# Shaping a nanobody against a bacterial monooxygenase

The surface this nanobody covers on its target, a bacterial antibiotic biosynthesis monooxygenase, combines helices, strands and connecting loops. Hydrophobic side chains lie there among polar and charged ones.

Target sequence: MGIARQYVLKAAPGRGDELATALRALADRVRAVPGCEGVEILGDLADEHRFVLLERWASMEAHKRSADLLPKDSFAEVMSILGAKPEAANLTPLHSS

Starting nanobody: EVQLVESGGGLVQPGGSLRLSCVGSGRNFRYFPVGWYRQAPGQEPEFLARISSLGSANYADSVKGRFTISRDLAKSTVYLQMDYLKPEDTAVYYCNAFNIREDDDAWGQGTQVTVSS

All structures and binding effects here are computed, and only experiments could confirm them. Numbering runs sequentially along each chain, without an antibody scheme. Substitutions are always in the nanobody, whose binding loops are CDR1, CDR2 and CDR3. Each variant is made from the running best, initially the starting design, and compared with it.

## 1. N58G/I100L

Is N58G/I100L a gain, a loss or neutral for predicted binding? A large loss. In CDR2, glycine gives up N58's hydrogen bond to the backbone of target L82. In CDR3, leucine keeps I100's contacts with target R5, Y7, F75 and P86, but loses M79. Either change could be responsible.

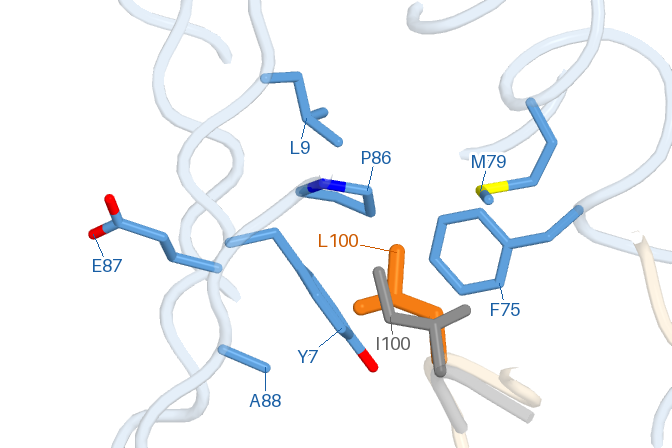
I100L near target Y7, F75, M79 and P86, with the old side chain gray, the new one orange and target residues blue. In every panel, a dashed line is a polar contact in that particular model; the text goes by what most predictions agree on, which may be fewer bonds.

## 2. D103N

Where is D103N predicted to land relative to the running best? On par, so the starting design stays. D103 in CDR3 forms a salt bridge with target R5. Neutral asparagine hydrogen-bonds to that arginine and to the backbone of target A88, which may make up for the missing charge.

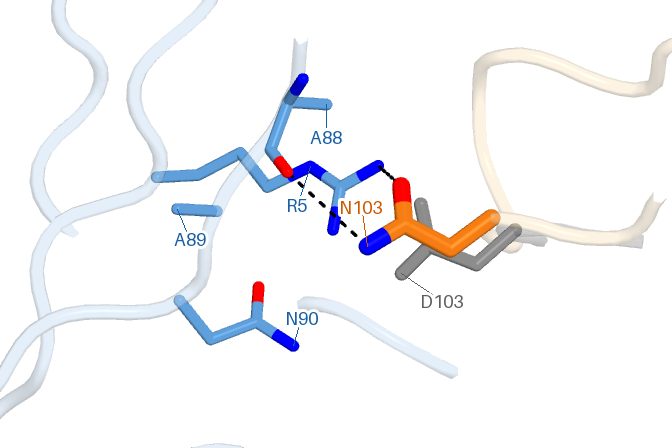
D103N beside target R5, A88 and N90.

## 3. S52G/D105F

Would S52G/D105F be preferred over the running best? No, it is predicted to bind far worse. It removes the CDR2 hydroxyl that hydrogen-bonds to target S80 and the CDR3 carboxylate that pairs with target K85. The variant has no reliable modelled position on the target, so contacts cannot tell us which change matters.

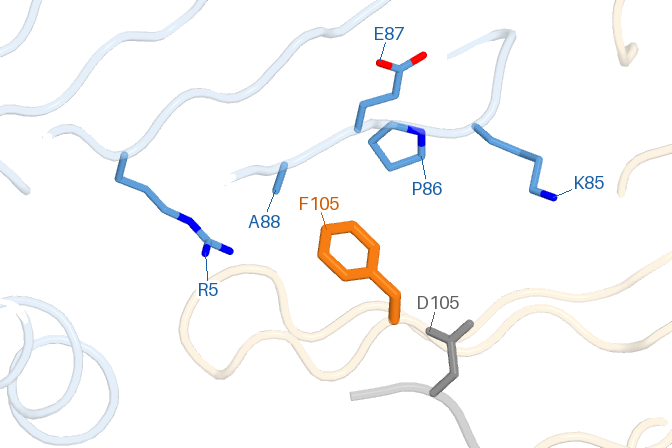
D105F with target R5, K85 and P86.

## 4. S56Y/E102M

Does S56Y/E102M make a better or a worse binder? A far worse one, by prediction. Originally, S56 in CDR2 hydrogen-bonds to the backbone of target S80, while E102 in CDR3 touches target A67 near the like-charged D68. Tyrosine may be too bulky at 56, but the variant's placement is too uncertain to say.

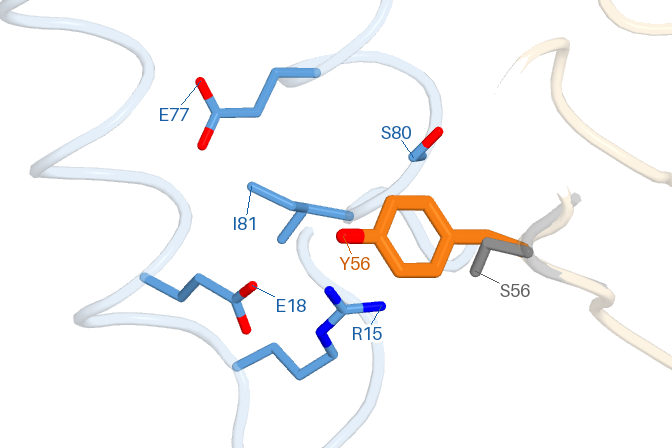
S56Y near target E77, S80 and I81, with the variant laid onto the earlier design's pose.

## 5. P33T/N99F

Does P33T/N99F improve binding? Yes, predicted binding goes up, and this becomes the running best. Threonine in CDR1 only grazes target M79, which the proline rested against. In CDR3, however, phenylalanine reaches target K72 and F75, where asparagine had no lasting contact. A ring suits lysine's hydrocarbon stem and another ring, a plausible benefit, although neither substitution is tested alone.

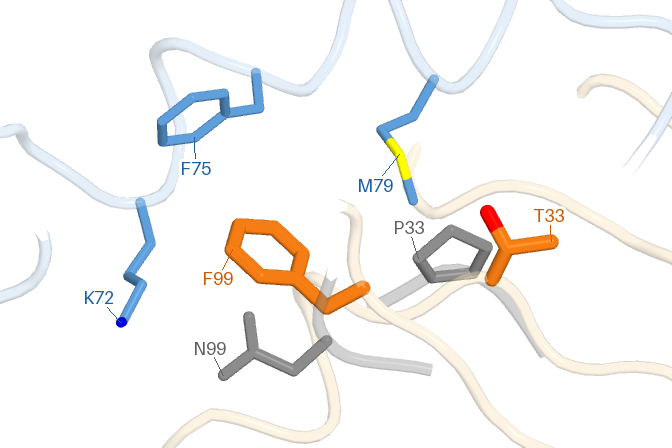
N99F and P33T with target K72, F75 and M79.

## 6. N28P

Does N28P count as a gain, a loss or neither? A large predicted loss. N28 in CDR1 lies against target K72, and proline loses that contact. Proline also restricts the backbone and lacks an amide hydrogen, so it may disturb the loop's shape.

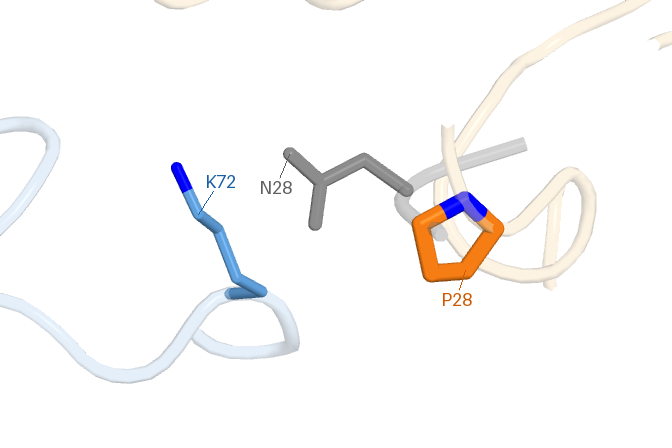
N28P near target K72.

## 7. L54S

Where does L54S fall against the running best? Below it in predicted binding. L54 in CDR2 covers target A76 and S80, whereas the small, polar serine just brushes S80. Binder S52 also loses its contact with S80, and S56 its hydrogen bond, suggesting that leucine helps seat the loop on this helix.

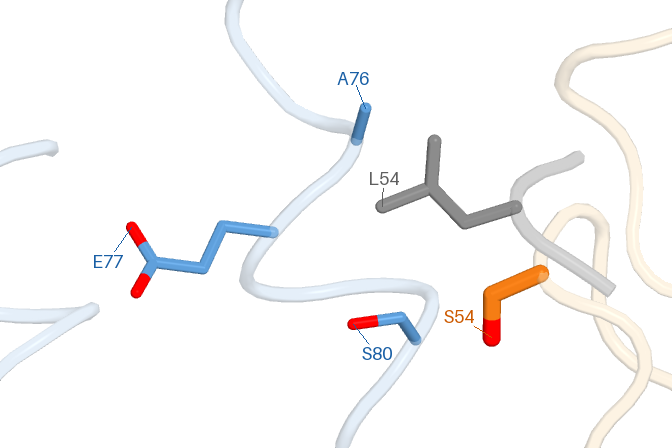
L54S beside target A76, E77 and S80.

## 8. R101A

Would R101A engage the target better than the running best? No, it is expected to bind worse. R101 in CDR3 hydrogen-bonds to target Y7, forms a salt bridge with E55 and leans on F75. Alanine keeps only the F75 contact, so arginine's long reach and charged tip probably account for the difference.

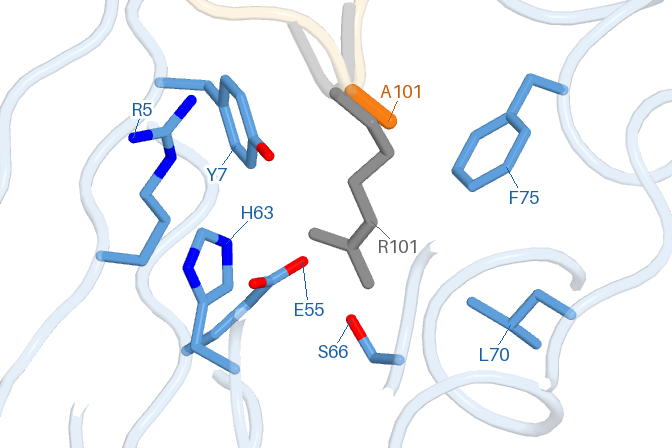
R101A with target Y7, E55, S66 and F75.

## 9. S52G/I100L

Is the binder better or worse with S52G/I100L? Worse, as modelled. Glycine weakens the CDR2 contact with target S80, and binder S56 lets go of that residue. In CDR3, leucine again misses target M79, hinting that isoleucine's branching fits better, though the paired changes leave this unproven.

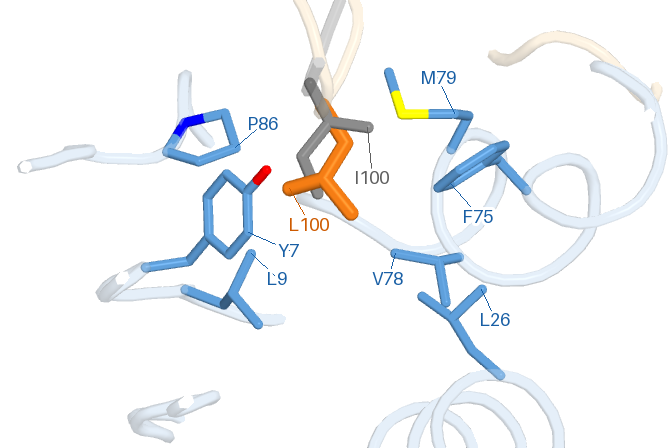
I100L among target Y7, F75, M79 and P86.

## 10. F98S

Does F98S strengthen binding? No, predicted binding stays about the same, and F98 is kept. This CDR3 ring touches target M79, K85 and P86, while serine barely reaches K85. New contacts elsewhere may compensate, including hydrogen bonds from binder R101 to target S66 and binder D103 to target N90.

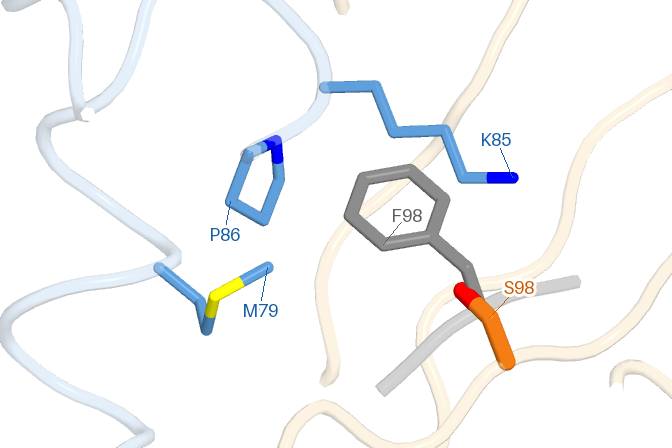
F98S near target M79, K85 and P86.

## 11. Y31K

Is Y31K a gain, a loss or neutral? A predicted loss. Y31 in CDR1 rests against target K72 and D73. Lysine holds neither, and binder F99 also loses K72. A flexible, positive side chain seems a poor replacement for a flat ring beside the target's own lysine.

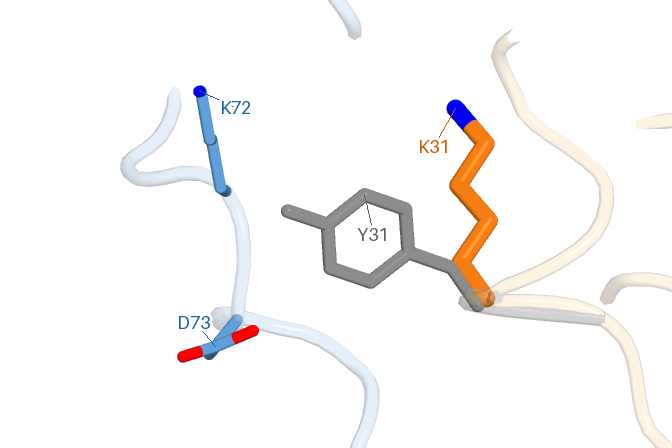
Y31K beside target K72 and D73.

## 12. G55L/D105Y

Where does G55L/D105Y land relative to the running best? Above it in predicted binding, and it takes over. Neither L55 in CDR2 nor Y105 in CDR3 contacts the target consistently, and D105's salt bridge with target K85 disappears. Meanwhile, binder R50 moves against K85, and I100 extends to target E87 and A88. The benefit may be indirect and cannot be assigned to either substitution.

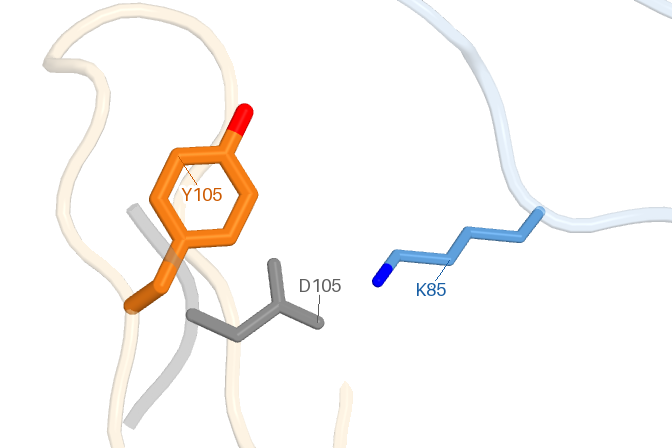
D105Y near target K85.

## 13. D103T

Would D103T be preferred over the running best? No, its predicted binding is far weaker. Threonine loses the CDR3 salt bridge with target R5, and binder I100's backbone hydrogen bond to R5 goes too. Since asparagine is tolerated in an earlier design, what seems to matter is reaching and bonding to R5, more than charge itself.

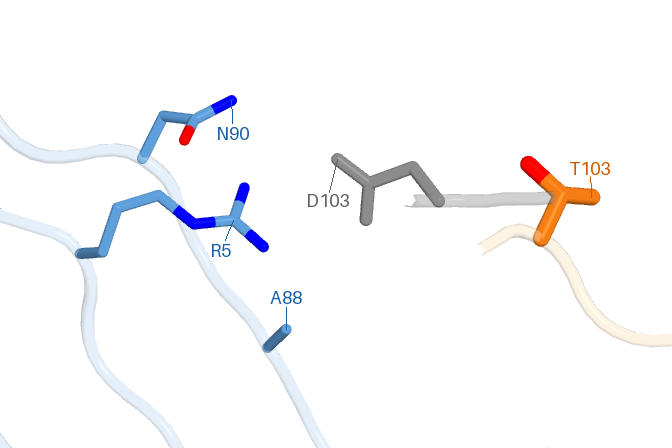
D103T with target R5, A88 and N90.

## 14. S53G/F98Y

Does S53G/F98Y turn this into a better or a worse binder? A much worse one, by prediction. Glycine removes a faint CDR2 contact with target A76, while tyrosine in CDR3 keeps the contacts with target K85 and P86. Binder R50 slips from K85 to A84, and I100 loses target E87. These modest shifts do not readily explain so large a drop.

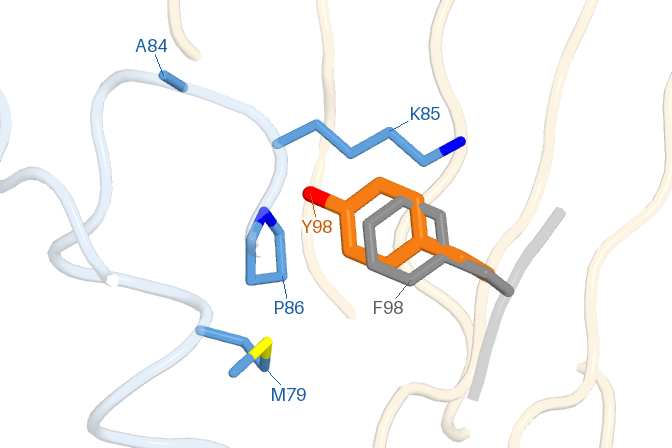
F98Y beside target M79, K85 and P86.

## 15. N96Y

Does N96Y help the nanobody bind? No, it is predicted to bind worse. At the base of CDR3, tyrosine settles against target K85, which asparagine only skims. Yet binder I100 loses target E87, so the larger side chain may gain its contact at the expense of the loop's fit.

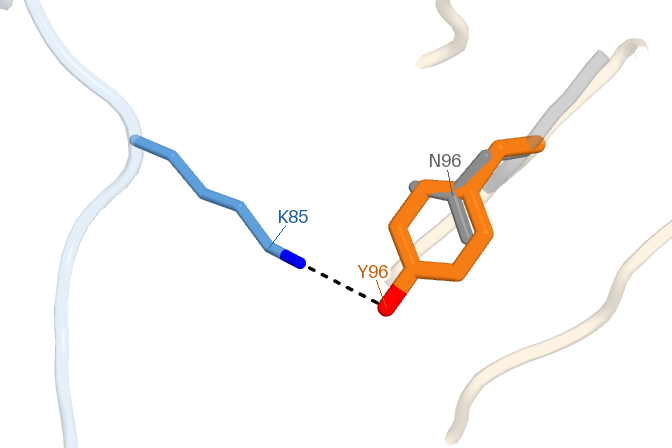
N96Y next to target K85.

## 16. R50D/F99P

Is R50D/F99P a gain, a loss or neutral? A loss in predicted binding. Aspartate in CDR2 gives up R50's contact with target K85 and forms no salt bridge, despite the opposite charges. Proline in CDR3 loses F99's contact with target K72. Binder I100 also withdraws from target P86, E87 and A88. Both substitutions could contribute.

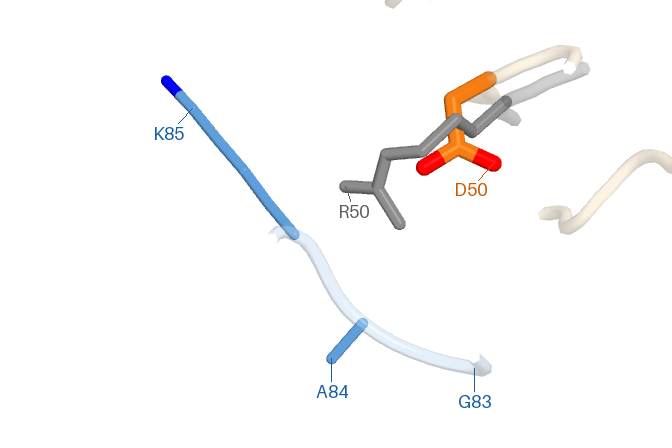
R50D near target G83, A84 and K85.

## 17. Y31F

Where does Y31F stand against the running best? Level with it in predicted binding, so tyrosine stays. Phenylalanine preserves the CDR1 contacts with target K72 and D73. Taken with the lysine result, this suggests that the ring matters and its hydroxyl is dispensable.

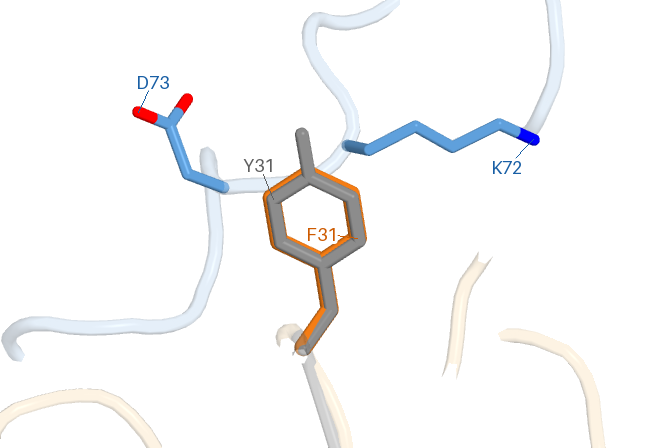
Y31F beside target K72 and D73.

## 18. S56T/F98I

Would S56T/F98I be the better choice for engaging the target? No, it is expected to bind far worse. Threonine in CDR2 still touches target S80 but loses the hydrogen bond to its backbone. Isoleucine in CDR3 keeps target K85 but loses P86, and binder I100 loses target E87 and A88. Serine's earlier tolerance at 98 argues against blaming the missing ring alone.

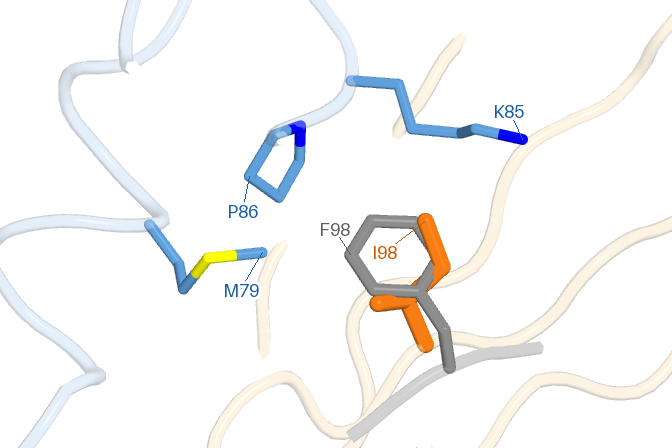
F98I with target M79, K85 and P86.

## 19. D104I

Does D104I make a better or a worse binder? A better one, by prediction, and it becomes the running best. Neither aspartate nor isoleucine at this CDR3 position has a lasting target contact, so contacts do not explain the gain. Removing a charge from an acidic stretch might alter the loop's preferred shape.

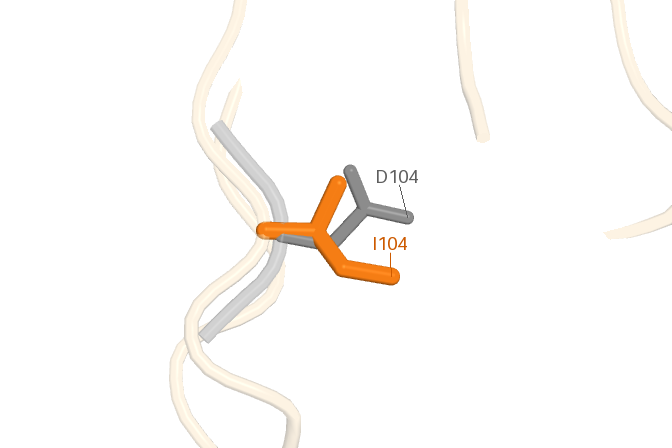
D104I, with no target residue close enough to be drawn.

## What this target favors

The best design overall carries P33T/G55L/N99F/D104I/D105Y. Its modelled interface is confident, and it is predicted to bind far better than the starting nanobody.

Final nanobody: EVQLVESGGGLVQPGGSLRLSCVGSGRNFRYFTVGWYRQAPGQEPEFLARISSLLSANYADSVKGRFTISRDLAKSTVYLQMDYLKPEDTAVYYCNAFFIREDIYAWGQGTQVTVSS

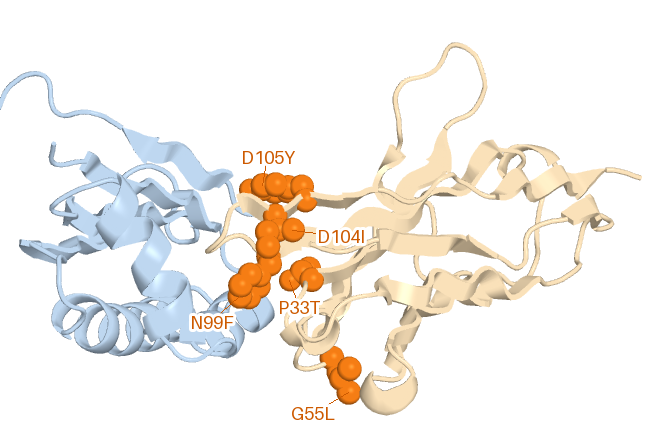
The whole final complex, with the target pale blue, the binder pale orange and side chains that differ from the start as orange spheres.

The predictions favor an interface centered on CDR3. Isoleucine at 100 fits against target Y7, F75, M79 and P86 through A88, with its backbone bonded to R5. Arginine at 101 reaches target E55, Y7 and S66. Position 103 needs a side chain that can bond to target R5, such as aspartate or asparagine.

Around this center, the predictions favor an aromatic ring at 31 against target K72 and D73, and F99, introduced together with T33, also meets K72. In CDR2, leucine at 54 covers target A76 and S80. The serines at 52 and 56 and arginine at 50 are worth retaining, though they are only changed in pairs with other positions. Position 98 tolerates serine, and the best design replaces the acids at 104 and 105 with larger, uncharged residues that make no steady target contact.

The predictions disfavor proline at 28, lysine at 31, serine at 54, tyrosine at 96, alanine at 101 and threonine at 103. Leucine at 100 and glycine at 52 also appear only in poorer variants, always alongside a second substitution.